Engineer: The target is deoxyribodipyrimidine photo-lyase from Corynebacterium, possibly just one domain: MTTGPATTLVWFRDDLRLADNAALQWAAQRGQVIAVVIDEDAAATGARPRGAAASWWRDRSLSQLSGRLLDHGVRLLHLAGDPVEIMTTLPGILDVDAVVWNRRYEEPLRAVDRRVKDILQGGGNEVHSFPGHLLTEPWQVTTGEGRPYRVFTPYS

The starting minibinder is: MIARISFVFSKSFDSKSFKKIFKNFLKRAKKKGADEEEIEELEKAYEENPDDPEKVLYYMIKIFLKL

The two are predicted to dock like this:
Amino acid sequence: MTTGPATTLVWFRDDLRLADNAALQWAAQRGQVIAVVIDEDAAATGARPRGAAASWWRDRSLSQLSGRLLDHGVRLLHLAGDPVEIMTTLPGILDVDAVVWNRRYEEPLRAVDRRVKDILQGGGNEVHSFPGHLLTEPWQVTTGEGRPYRVFTPYS
Amino acid sequence: MIARISFVFSKSFDSKSFKKIFKNFLKRAKKKGADEEEIEELEKAYEENPDDPEKVLYYMIKIFLKL
Repeated sequence: MTTGPATTLVWFRDDLRLADNAALQWAAQRGQVIAVVIDEDAAATGARPRGAAASWWRDRSLSQLSGRLLDHGVRLLHLAGDPVEIMTTLPGILDVDAVVWNRRYEEPLRAVDRRVKDILQGGGNEVHSFPGHLLTEPWQVTTGEGRPYRVFTPYS
Repeated sequence: MIARISFVFSKSFDSKSFKKIFKNFLKRAKKKGADEEEIEELEKAYEENPDDPEKVLYYMIKIFLKL
């Protein structure tokens, strides 16, 4: 018998922040939150791999996000691999009610998200995506000081 | 916005809740005929890493994809 609040899987991508995060806010207001971030296999997605500088900056952002989420009692799961395989299996493994994310607009990453959404919805999962940042730059990444900053990778 | 609004977050992977998830998965996988060697690897991963769900999840995902 399921009597507890709903559980929502929040898939973090480039919006590694708590503030101004529509998917996270929706999930938190609804009930329990499981957070996940994936080091996405570029060969599986067709996206270009991150350069060393961008990877270093991302690792720092993930450390900060993980600490901030833990302060709210939320564990950030950090996985690596094919995002389609991971995101289409985790809801069944974790028995979640919904899966949410903030949209990203780069091809082929949009194709990955579309495939995940189609498979999950076909399996009966509740899936919502929310408008992402209007810019393709990481202005949505906030360090907690209220100052926008930009992660720029000249590689790739 | 999260800092201004009181959210009630439930911890998702404390040891107790992950143990329940693991036991239920193990039961389902065995019932569906998962490979016995992979089940043993999963059980060993959990025994060695009861507080590290990421490591255990890789084995669970691998098995789930074959079911």

Analyst: The structures are modeled, so every effect on binding is a prediction rather than a measurement.

Engineer: I'm thinking about Ile2→Leu with Pro53→Leu for the binder. Worth it?

Analyst: Probably not; binding is predicted to fall. Ile2 rests on target Leu18 and His72, and Pro53 on target Arg75 and Leu77. The mutant has no reliable placement, so its contacts are unknown.

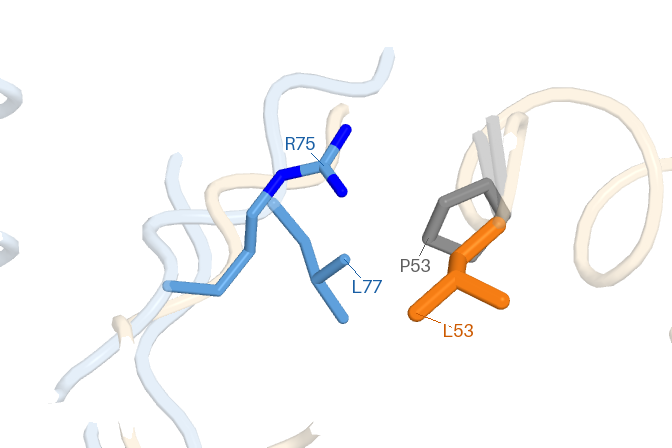
Pro53→Leu overlaid on the baseline near Arg75 and Leu77, with the old side chain gray, the new orange and target residues blue. Throughout, dashed lines are the polar contacts of just the one model drawn; the text goes by what most predictions agree on, which may be fewer bonds.

Engineer: Do Met1→Ser, Ile21→Leu and Tyr58→Lys improve binding?

Analyst: No, predicted binding is much worse, with no clear pose. Met1 hardly participates, but Ile21 meets target Leu94, while Tyr58 covers target Leu79 and hydrogen-bonds to the Ala80 backbone. Losing that ring may contribute.

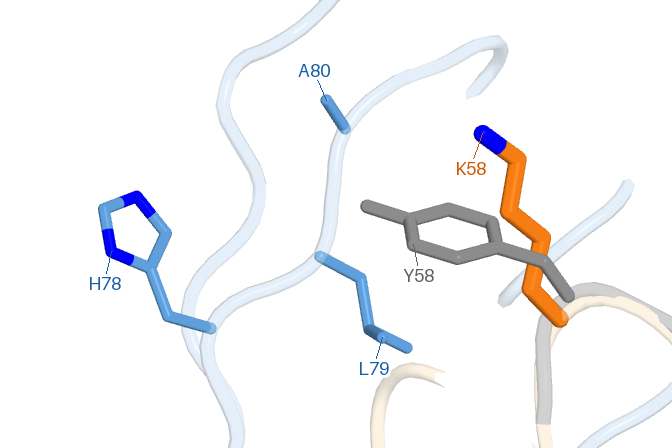
Tyr58→Lys overlaid near target His78, Leu79 and Ala80.

Engineer: Does the Ile2→Val, Leu57→Glu mutant bind more tightly than the baseline?

Analyst: No; expected binding is far weaker and the pose uncertain. Valine shortens the binder's reach toward target Leu18 and His72. Glutamate puts charge where Leu57 meets target Leu77 and Leu90, probably a costly place to bury it.

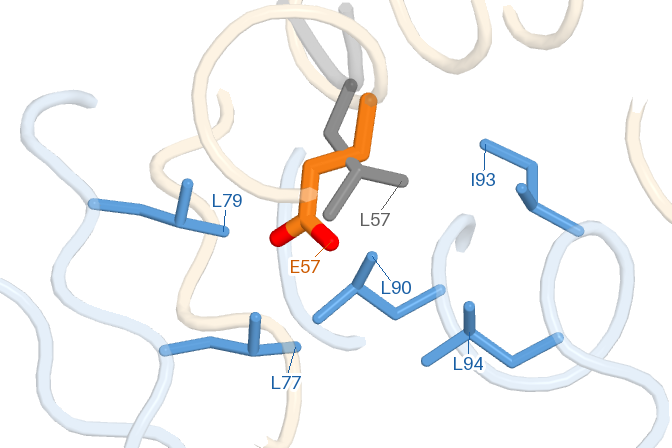
Leu57→Glu overlaid near target Leu77, Leu79 and Leu90.

Engineer: Are Pro53→Glu, Glu54→Lys and Met60→Phe worth making?

Analyst: Probably not; predicted binding falls sharply, and no dependable pose emerges. Glu54 forms a salt bridge with target Arg75, which lysine would likely repel. The binder's Pro53 and Met60, against target Leu77 and Ile93 respectively, change too, so the blame is unclear.

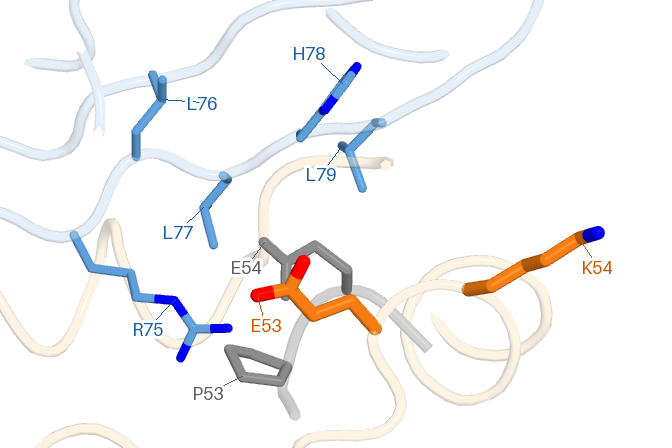
Glu54→Lys and Pro53→Glu overlaid near target Arg75, Leu77 and His78.

Engineer: Does Phe13→Tyr with Arg28→Ser help binding?

Analyst: No, it is predicted to make binding much worse, leaving the placement unresolved. Tyrosine adds a hydroxyl where Phe13 meets target Arg75, Leu77 and Leu94. Serine is probably too short to keep Arg28's hydrogen bond to the target's Gly92 backbone.

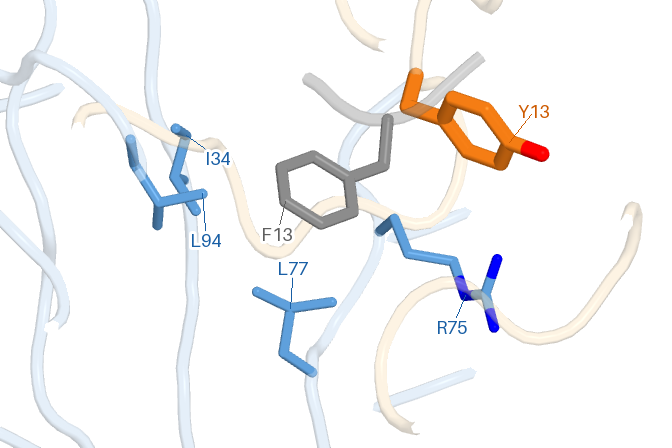
Phe13→Tyr overlaid near target Arg75, Leu77 and Leu94.

Engineer: Is binding tighter with Met1→Val, Ile5→Val and Pro53→Lys?

Analyst: No; computed binding is far weaker, without a credible pose. Met1 and Ile5 only graze the target, so I suspect the lysine, which brings positive charge beside target Arg75.

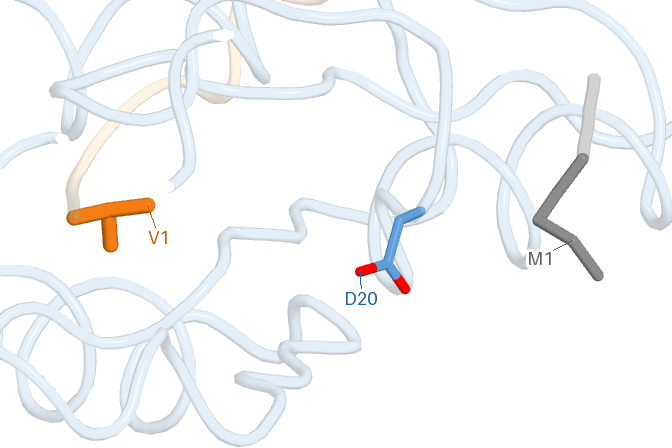
Met1→Val overlaid near target Asp20.

Engineer: What about Met1→Phe and Leu57→Phe? Worth it?

Analyst: Probably not; a large loss is predicted, and the pose is unreliable. Met1 is peripheral, whereas Leu57 nestles against target Leu77 and Leu90, where a rigid ring may not fit.

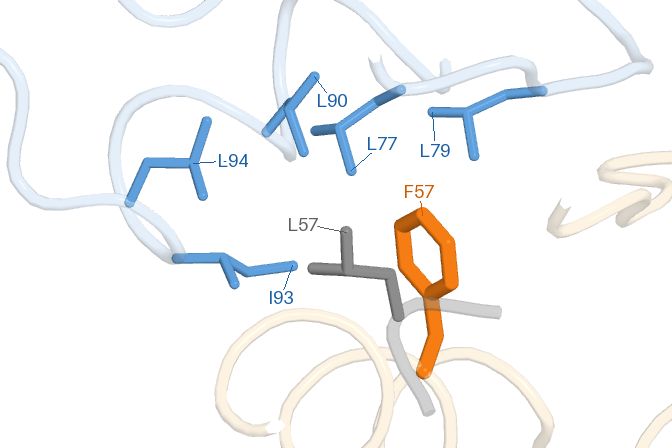
Leu57→Phe near target Leu77, Leu79 and Leu90.

Engineer: Do Lys11→Asn and Pro53→Gln improve binding?

Analyst: No, predicted binding worsens, with no settled placement. Lys11 only brushes target Gly73. Every replacement for the binder's Pro53 so far accompanies a loss, suggesting its compact ring suits the start of that helix, though none is tested alone.

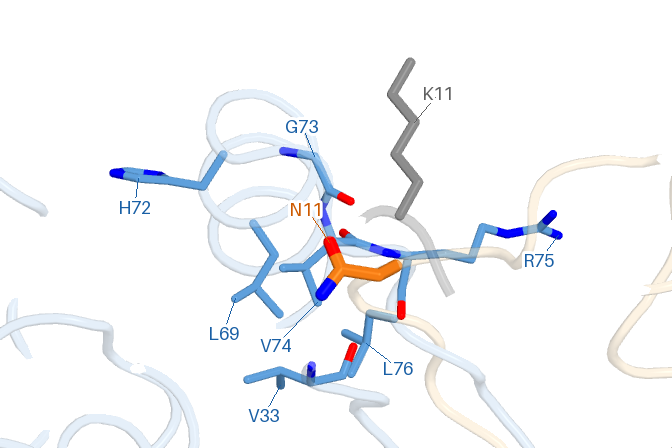
Lys11→Asn overlaid near target His72, Gly73 and Val74.

Engineer: Does the Ser10→Gly, Phe13→Leu mutant bind more tightly?

Analyst: Yes, it is predicted to, and becomes the baseline. Leu13 keeps target Leu77, trading the ring's contacts with Arg75 and Leu94 for Ile34. Gly10, like the serine, only skims the target. A smaller hydrophobe and a more flexible loop may each help.

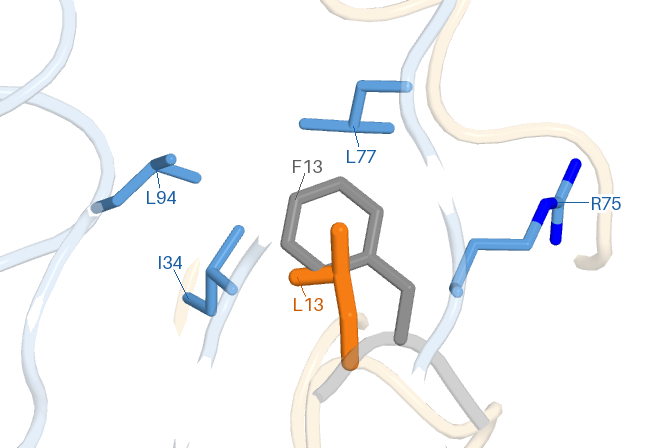
Phe13→Leu near target Ile34, Arg75, Leu77 and Leu94.

Engineer: I'm considering Phe9→Val and Ser17→Arg. Worth it?

Analyst: Probably, yes. A gain is predicted, so both carry forward. Val9 gives up the ring's packing on target Leu24, Ala28, His72 and Val74, but Arg17 hydrogen-bonds to target Thr7, which serine doesn't reach. Binder Ser12 gains a hydrogen bond to the target's Arg75 backbone, while binder Asp51 and Asp52 lose their bonds to that arginine. The new bonds may outweigh the losses.

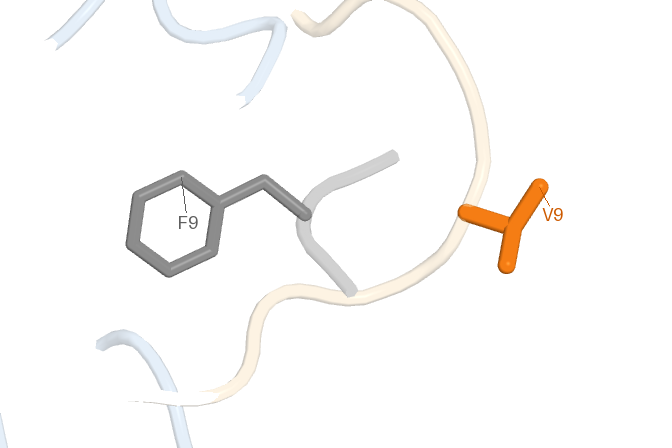
Phe9→Val with the old binder overlaid on the new pose and no target residue close enough to draw.

Engineer: Do Arg17→Leu and Leu65→Val improve binding?

Analyst: No, they make predicted binding much worse. Leu17 loses the hydrogen bond and packing with target Thr7, and the shorter Val65 keeps target Glu85 but loses Thr89. Both losses plausibly matter, despite binder Ile5 picking up target Ala28.

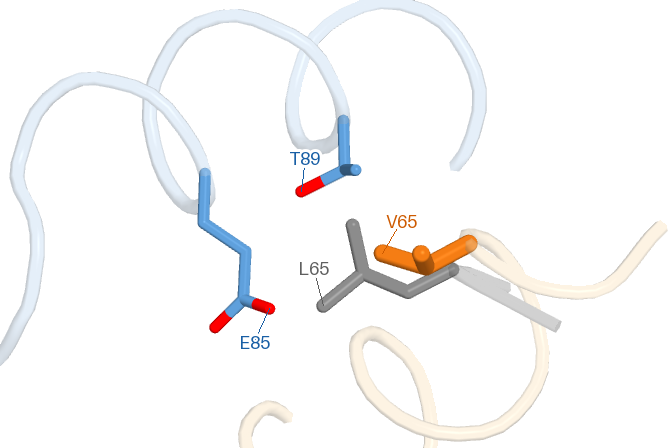
Leu65→Val near target Glu85 and Thr89.

Engineer: Is the Lys11→Thr, Asn24→Arg, Phe64→Ala mutant a tighter binder?

Analyst: Yes, tighter binding is expected, making this the baseline. Arg24 forms a salt bridge with target Asp95, where asparagine has no lasting contact. Ala64 loses target Gly92 but retains Thr89 and Ile93, and Thr11 stays marginal. The bridge is a plausible contributor, though it isn't isolated.

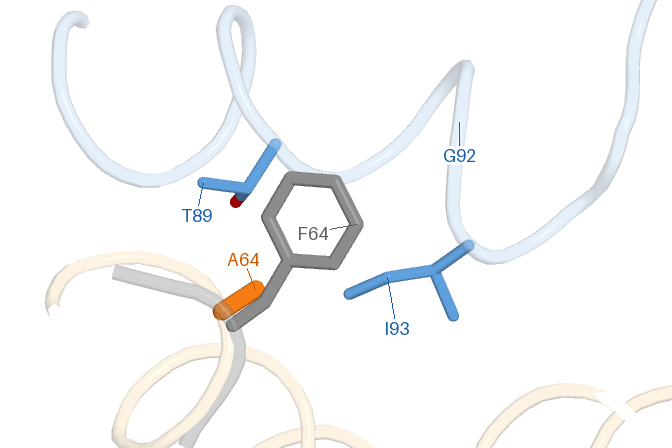
Phe64→Ala near target Thr89, Gly92 and Ile93.

Engineer: Would Ile5→Asp with Phe25→His be worthwhile?

Analyst: Not for binding; little change is expected, so the baseline stays. Asp5 loses the packing on target Gln25, which seems dispensable, while His25 still lays a ring against target Ile93.

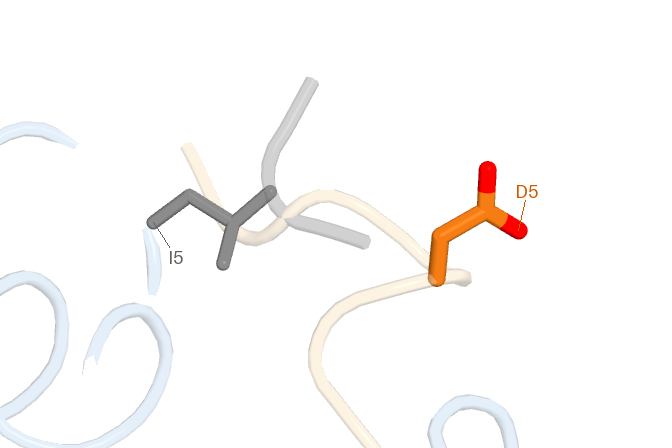
Ile5→Asp with the old binder overlaid on the new pose and no target residue within drawing range.

Engineer: Do Ile2→Phe, Ser12→Ala and Phe25→His improve binding?

Analyst: No, modeled binding is worse. Ser12 hydrogen-bonds to the target backbone at Val33, Gly73 and Arg75; alanine lacks the hydroxyl and merely rests on Gln32 and Val33. That is my main suspect, since binder position 2 makes no lasting contact either way and His25 appears in the neutral mutant, although here it only grazes target Ile93.

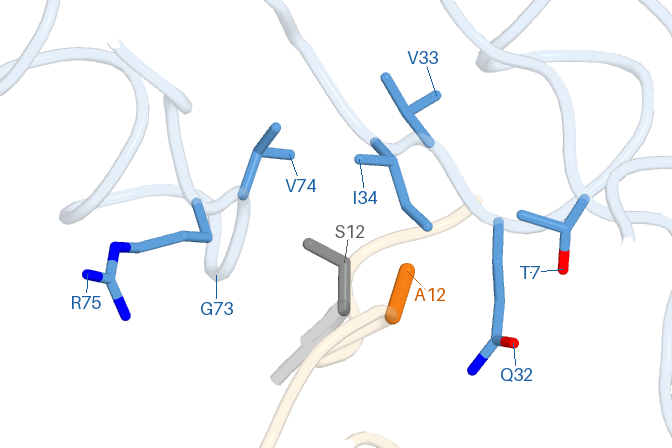
Ser12→Ala near target Val33, Gly73 and Arg75.

Engineer: Does Arg24→Lys with Leu57→Met bind more tightly than the baseline?

Analyst: No; predicted binding is weaker. Lys24 preserves the bridge to target Asp95, but Met57 loses target Leu77 while keeping Leu79 and Leu90. Leucine's branched shape may fill that patch better.

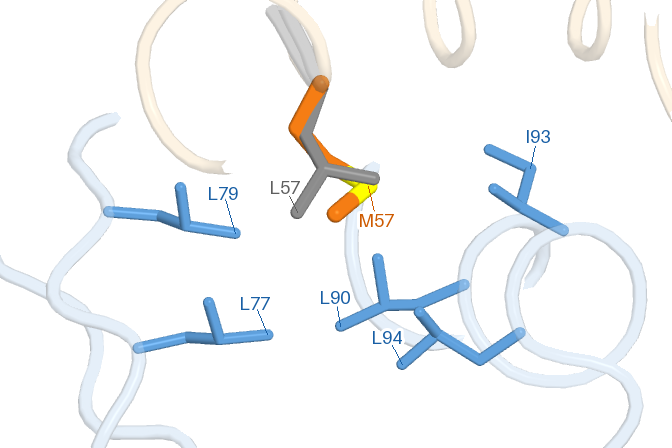
Leu57→Met near target Leu77, Leu79 and Leu90.

Engineer: How about Gly10→His and Ile61→Leu? Worth it?

Analyst: Probably not; binding is predicted to drop. His10 remains peripheral. Leu61 keeps target Ile86 and adds Thr89 and Ile93, but binder Ala64 loses those same partners and binder Leu65 loses Thr89. The leucine may be displacing its neighbors.

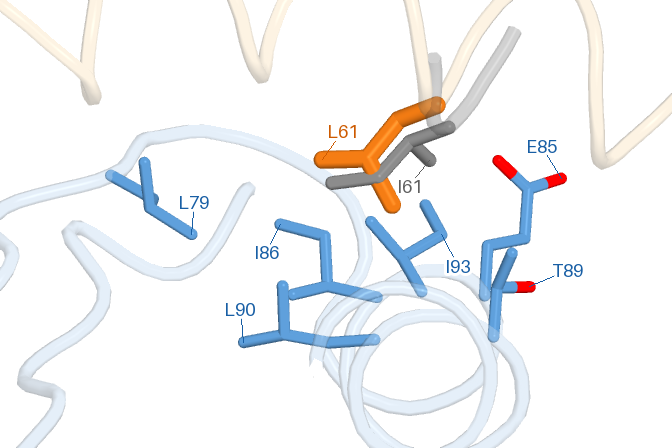
Ile61→Leu near target Ile86, Thr89 and Ile93.

Engineer: Do Leu13→Tyr and Ile21→Leu improve binding?

Analyst: No, predicted binding is much worse, and the binder shifts. Tyr13 loses the packing on target Ile34, Arg75 and Leu77. Leu21 keeps target Leu94 but loses Ile93, which binder Ala64 also releases. Both new residues appear in earlier losing mutants, so either could be a poor fit.

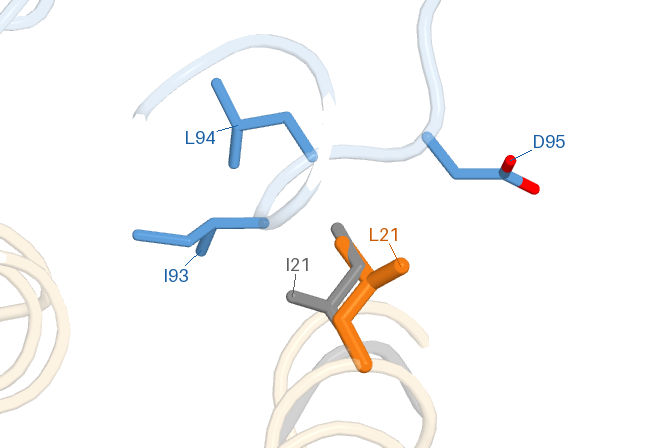
Ile21→Leu near target Ile93, Leu94 and Asp95.

Engineer: Does the Arg24→Lys, Phe25→Val mutant bind more tightly?

Analyst: No; weaker binding is expected. Lys24 now scarcely reaches target Asp95, perhaps holding it less dependably than arginine. Val25 still meets target Ile93, but binder Ala64 loses it, and the binder's N-terminal loop rearranges its contacts.

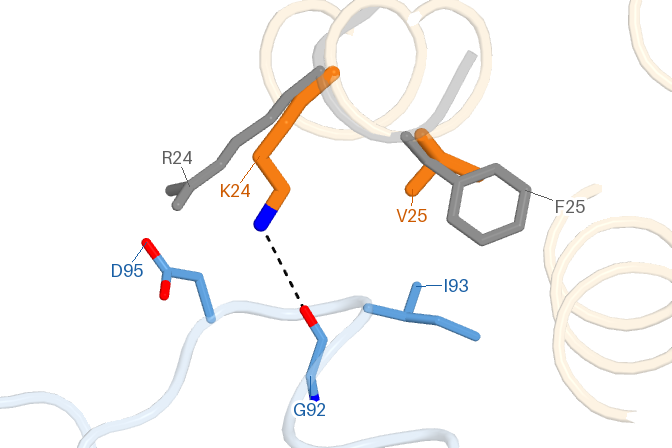
Arg24→Lys and Phe25→Val near target Gly92, Ile93 and Asp95.

Engineer: Which design comes out best overall?

Analyst: The one combining Phe9→Val, Ser10→Gly, Lys11→Thr, Phe13→Leu, Ser17→Arg, Asn24→Arg and Phe64→Ala. It has a confidently modeled interface and far better predicted binding than the start: MIARISFVVGTSLDSKRFKKIFKRFLKRAKKKGADEEEIEELEKAYEENPDDPEKVLYYMIKIALKL

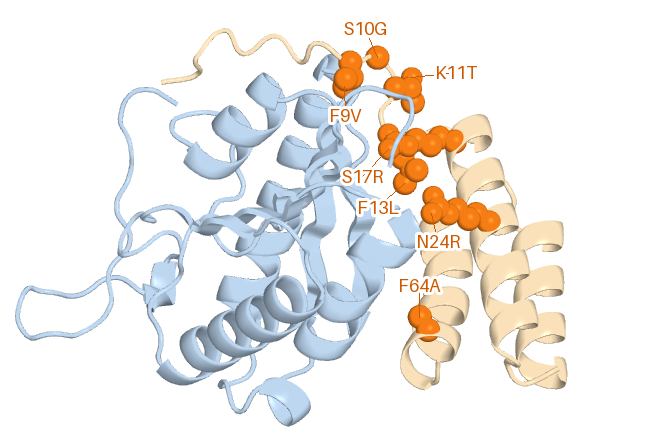
The final complex, with the target pale blue, the binder pale orange and the changed side chains as orange spheres.

Engineer: What does this target want from a binder?

Analyst: The predictions favor closely fitted hydrophobic side chains, though mutations always come in groups, so individual preferences are inferences. The binder's Leu13, Ile21, Pro53, Leu57, Ile61 and Leu65 cover a surface built around target Ile34, Leu77, Leu79, Ile86, Thr89, Leu90, Ile93 and Leu94. Binder Phe7 covers the patch around target Ala28 and Val74. Alanine suffices at binder position 64, and position 25 seems to prefer a ring.

Polar anchors surround that packing: binder Ser12 for the target backbone, Arg17 for target Thr7 and Gln32, Arg24 for target Asp95, and Glu54 for target Arg75. The predictions argue against removing those anchors, placing lysine beside target Arg75, putting tyrosine at binder position 13, or replacing Pro53 or Leu57. Even swapping isoleucine for leucine at binder position 21 or 61 accompanies weaker predicted binding, so shape appears to matter as well as hydrophobicity.